An exposed tyrosine, set on a β-sheet among leucines, a phenylalanine and several acidic side chains, marks this site on a histidine kinase/HSP90-like ATPase domain-containing protein from an Actinomycetes bacterium. The starting design, a 66-residue minibinder, lays its own strands across that sheet. Every structure and binding effect described here is computed, not measured.

Target sequence: MDEIEILLLGDLTISVAAPASETLMLLIDMAHELGEISYLDPSAGLLEIVIEFVEEPTSSVLLSMQGRGNATTEVFCSVEPLSGGVSPPADAVARLLHRTLIHADSP

Starting binder: SRYRYVLNPLRFERDPKTGKLKPLSYDPRDLDRPIEPSEIPPEDIINVSEKGDRVYIVYRYLREVQ

The first variant is R11H+E50K. Binder Arg11 forms salt bridges with target Glu48 and Glu80, while binder Glu50 grazes that tyrosine, Tyr39. The variant scores below the start and cannot be placed reliably, perhaps because short, mostly neutral histidine gives up the bridges without compensation.

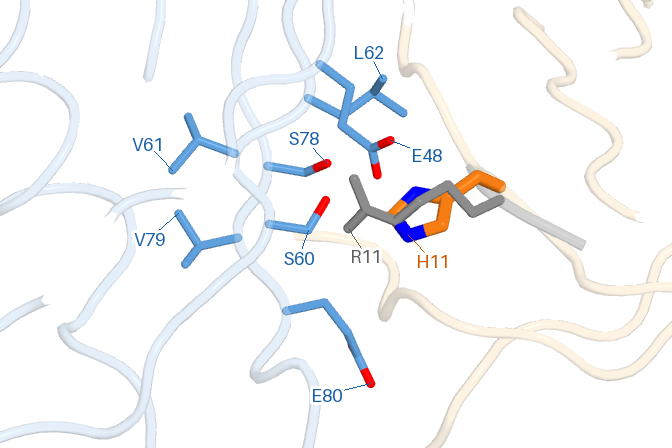
R11H near target Glu48, Ser60 and Glu80, with the old side chain gray, the new one orange and target residues blue. Here and below, any dashes link polar atoms that lie close in one sampled model; the text goes by what most predictions agree on, which may be fewer bonds.

K17E+S49I+R54H changes Lys17, which has no steady partner, Ser49, which hydrogen-bonds to target Tyr39 and Asp41, and Arg54, which pairs with target Glu48. The set is expected to hurt. Its pose is uncertain, and lost polar contacts are a plausible cause.

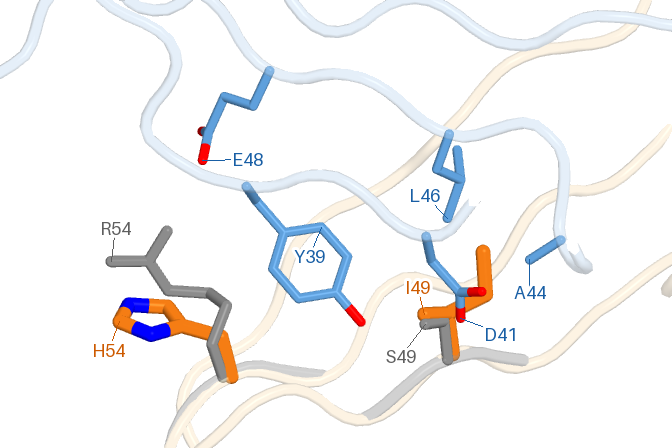
S49I and R54H, overlaid on the earlier pose, near target Tyr39, Asp41 and Glu48.

In R4F+K51L, the original Arg4 pairs with target Glu74 close to the like-charged Arg68, and Lys51 rests against target Tyr39. The prediction puts this variant behind, with no dependable pose. Losing the salt bridge may outweigh any relief from repulsion.

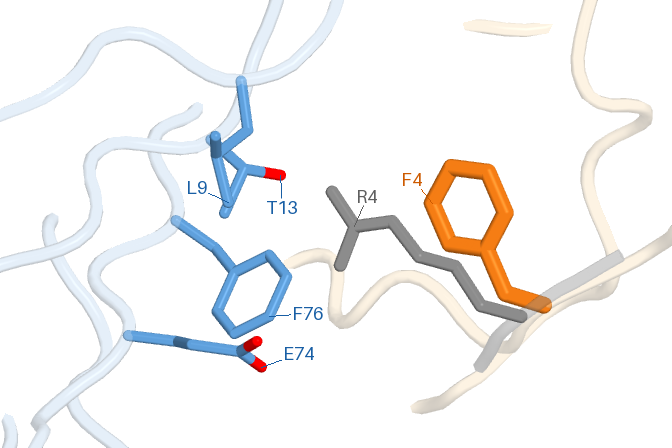
R4F beside target Glu74 and Phe76.

R11M+R54L replaces both binder arginines that pair with target Glu48. It scores below the start. No clear binding mode emerges, possibly because hydrophobic replacements leave that acid without a counter-charge.

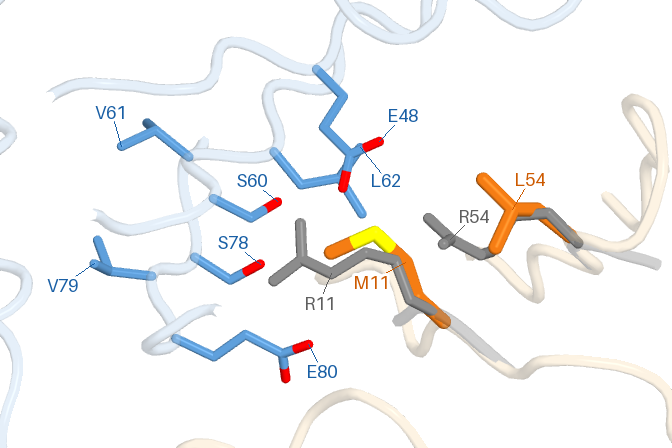
R11M and R54L, overlaid on the earlier pose, near target Glu48 and Glu80.

P9F+R54I alters Pro9, nestled against target Leu62, Ser64 and Ser78, along with Arg54, the partner of target Glu48. The pair comes out behind in the prediction, and its placement is unresolved. Crowding by phenylalanine or the missing charge could be responsible.

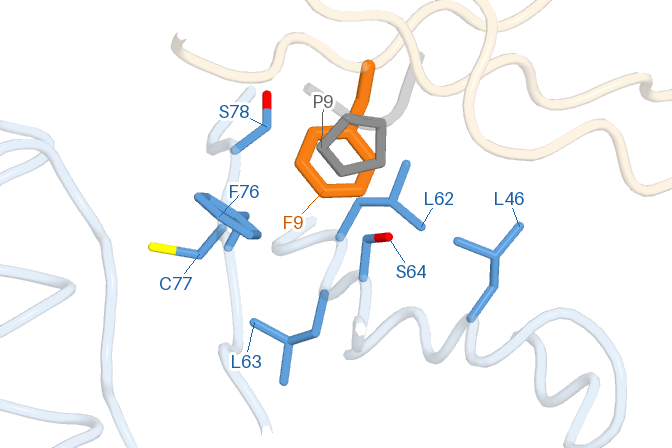
P9F among target Leu62, Ser64 and Ser78.

R11L+K51H exchanges the arginine spanning target Glu48 and Glu80 and the lysine lying on target Tyr39. These mutations are expected to hurt. The model finds no convincing pose, and uncompensated loss of salt bridges is again a possible reason.

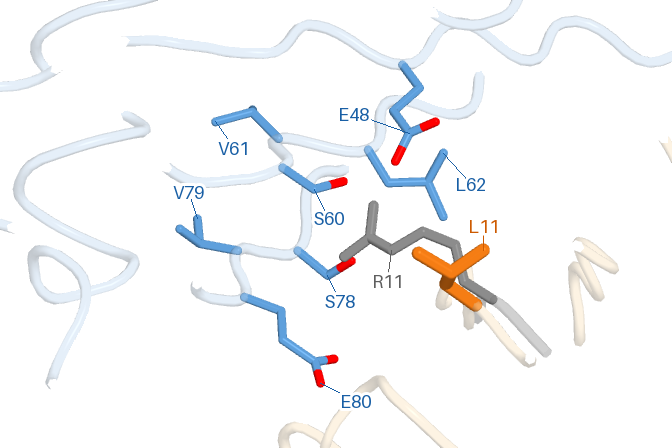
R11L near target Glu48, Leu62 and Glu80.

N8Q+E50M changes two marginal contacts: Asn8 brushes target Ser78, and Glu50 brushes target Tyr39. The variant scores far above the start and becomes the running best. Both new residues remain marginal, but binder Ser25 gains a hydrogen bond to the backbone of target Pro81, and binder Arg33 pairs with target Glu80. Removing a negative charge near an acidic surface may help, though neither mutation is tested alone.

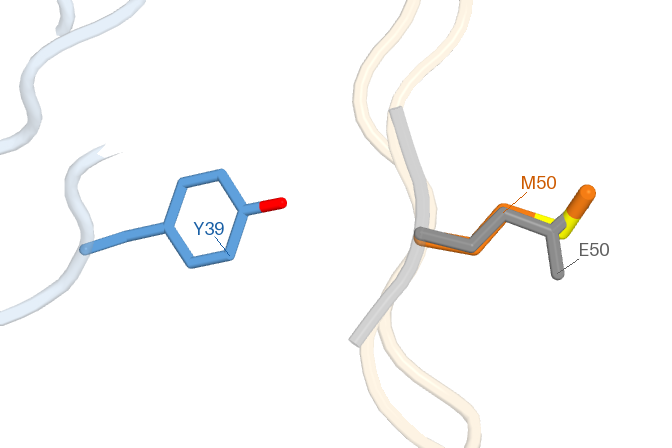
E50M beside target Tyr39.

L7Y+Y26K replaces Leu7, which lies against target Gln66 and Phe76, and Tyr26, which skims target Glu80. It comes out ahead in the prediction, and both mutations carry forward. Tyr7 keeps leucine's neighbors and adds a backbone hydrogen bond to target Ser64, while Lys26 makes one to target Glu80. Binder Gln8 now bonds to target Cys77 and Ser78, although the recent Ser25 and Arg33 contacts disappear. A better-seated first strand may explain the gain.

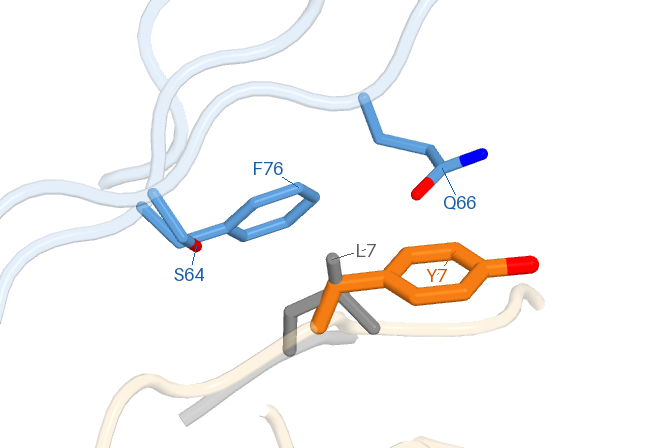
L7Y with target Ser64, Gln66 and Phe76.

Next comes R11T+P28A. Arg11 now bridges to target Glu48 and hydrogen-bonds to target Ser60 and Ser78, whereas Pro28 has no lasting contact. The variant scores far below the running best. Thr11 only rests against target Glu80, Ala28 finds no partner, and binder Gln8 and Ser49 each lose a hydrogen bond. Little seems to replace the lost polar network here.

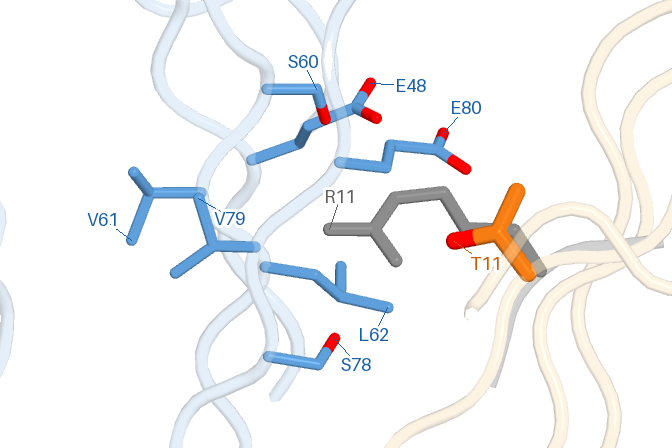
R11T near target Glu48, Ser60 and Glu80.

Y7S+R11Q removes the ring lying on target Gln66 and Phe76, together with the same arginine network. The combination is expected to hurt. Ser7 keeps the backbone bond and hydrogen-bonds to target Gln66, while Gln11 reaches only target Ser60. A smaller packing surface and the lost salt bridge could both contribute.

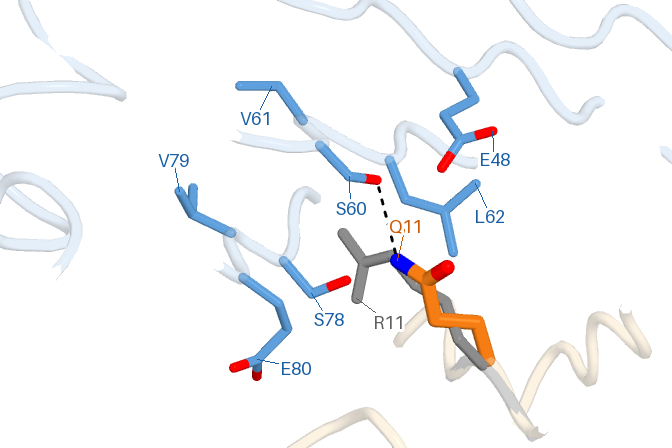
R11Q near target Glu48, Ser60 and Ser78.

R11T+E13R+N47A changes that arginine, the non-contacting Glu13, and Asn47, which hydrogen-bonds to the backbone of target Ala44. This variant scores above the running best and replaces it. Thr11 makes only glancing contacts, Arg13 has no steady ones, and Ala47 still sits against target Ala44. Elsewhere, binder Arg54 and Leu24 engage target Glu80, and binder Pro28 meets target Leu12. Since R11T also appears in a much poorer variant, its companions probably matter. E13R may restore favorable overall charge while Arg54 takes over at the acids.

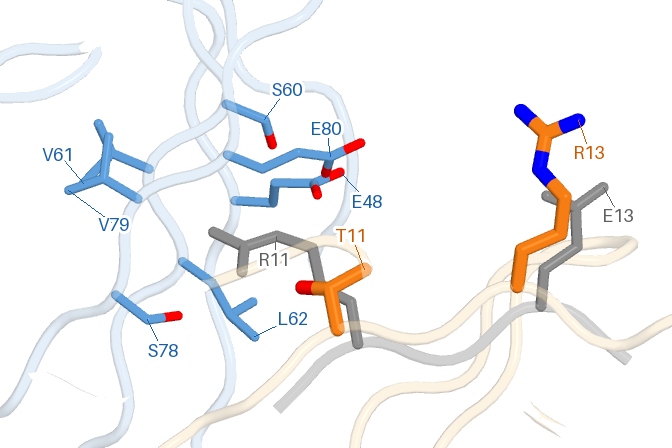
R11T and E13R with target Glu48, Leu62 and Glu80.

P28K+V58A alters Pro28, now against target Leu12 and Ala90, and Val58, which covers target Leu46 and Ser64. It falls far behind in the prediction, with no trustworthy pose. The likely cost is hydrophobic packing at either or both positions.

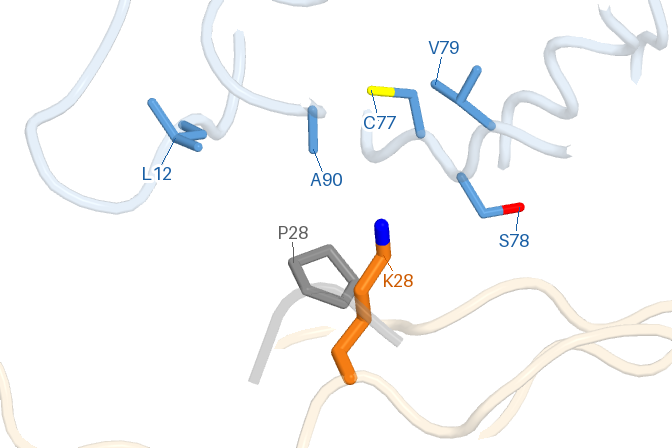
P28K near target Leu12 and Ala90.

In Y5H+S49L, the outgoing Tyr5 lightly contacts target Glu74 and Phe76, and Ser49 hydrogen-bonds to target Tyr39 and Asp41. The result scores far below the running best. The binder adopts a different pose, with Leu49 on the target's Leu24 and Met25. Leucine cannot make serine's side-chain bonds and may be too bulky for the original spot.

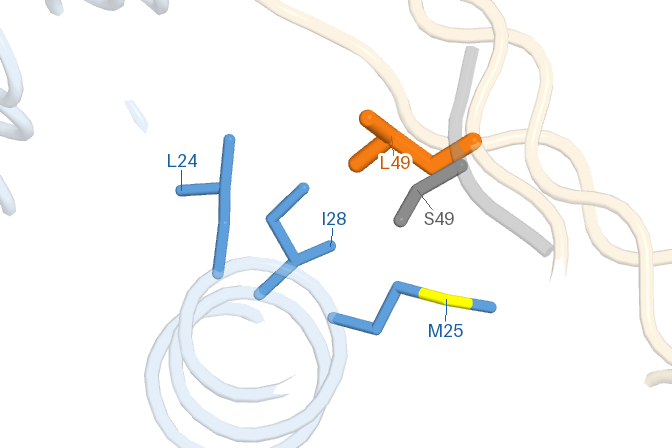
S49L near target Leu24, Met25 and Ile28, with the old binder overlaid on the new pose.

L10F+Y56K replaces Leu10, at the fringe of target Leu62 and Ser78, and Tyr56, which lies across target Tyr39 and Leu62 and hydrogen-bonds to Glu48. The pair is expected to hurt badly. No reliable complex emerges, suggesting that lysine's charge may not compensate for the lost ring.

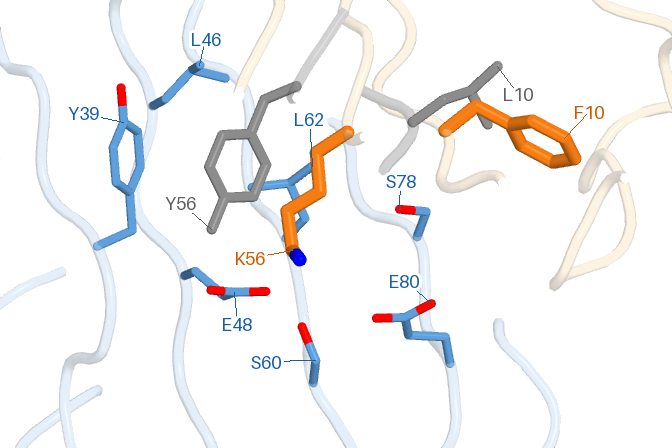
Y56K and L10F with target Tyr39, Glu48, Leu62 and Ser78.

L24F+K51Y+Y56E changes the same tyrosine, plus binder Leu24 on target Glu80 and Lys51, which contacts target Ser38 and Tyr39. The prediction leaves it far behind and without a settled pose. Glu56 would bring a negative charge beside target Glu48, though the other mutations may share the blame.

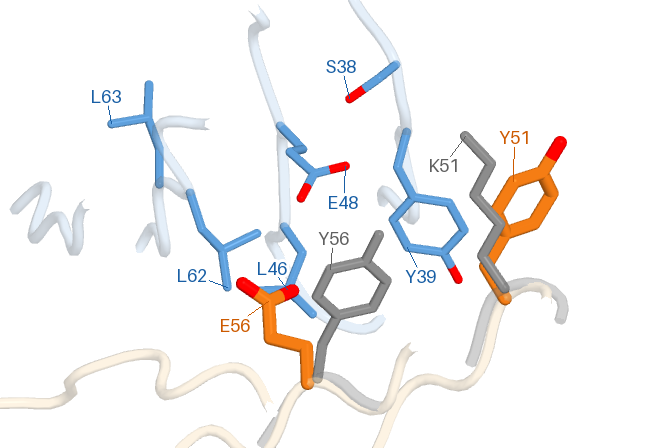
Y56E and K51Y, overlaid on the earlier pose, near target Ser38, Tyr39 and Glu48.

R4Q+Y7F+Q8E alters the first strand, where Arg4 pairs with target Glu74, Tyr7 lies on target Gln66 and Phe76, and Gln8 bonds to the backbone of target Cys77. It scores far below the running best. Phe7 preserves tyrosine's contacts, but Gln4 loses the salt bridge and Glu8 the hydrogen bond. Those losses and a more negative binder are the likeliest explanation.

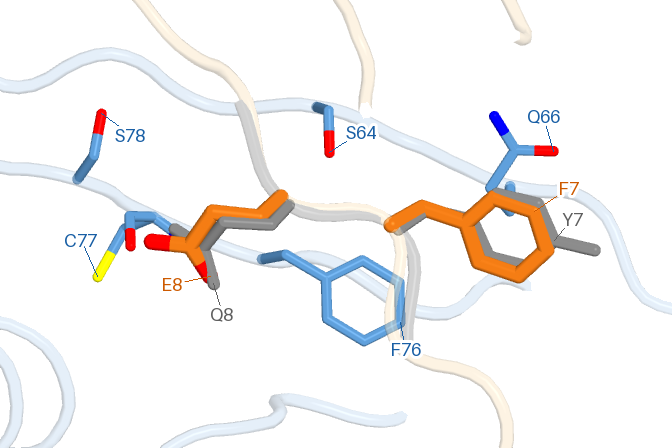
Y7F and Q8E with target Gln66, Phe76 and Cys77.

The overall best is the design carrying L7Y+N8Q+R11T+E13R+Y26K+N47A+E50M. It scores far above the start, and its interface is predicted with confidence.

Final binder: SRYRYVYQPLTFRRDPKTGKLKPLSKDPRDLDRPIEPSEIPPEDIIAVSMKGDRVYIVYRYLREVQ

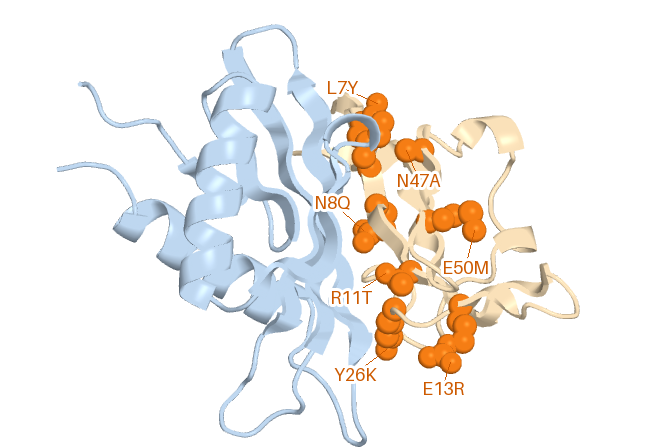
The final complex, with the target pale blue, the binder pale orange and side chains that differ from the start as orange spheres.

The predictions favor a binder whose first strand fits closely against the target's sheet. Val6 and Tyr7 cover target Phe76, Gln8 bonds to the target backbone, and compact Pro9 sits against target Leu62 and Ser64. On other strands they favor a small hydrogen-bonding residue at 49, lysine at 51 and tyrosine at 56 around target Tyr39. Binder Val58 and the loop residue Pro28 supply hydrophobic packing.

They also favor positive partners for the target's acids: binder Arg4 for Glu74, Arg54 for Glu48 and Glu80, and Arg63, never varied, for Asp11. Binder Arg11 is replaced with a net gain only alongside E13R+N47A. The changes to avoid are acids at binder positions 8 and 56, bulky hydrophobic residues at 9 and 49, and loss of Arg4, Arg54 or the ring at 56. Because every variant combines mutations, each single-position preference remains an inference.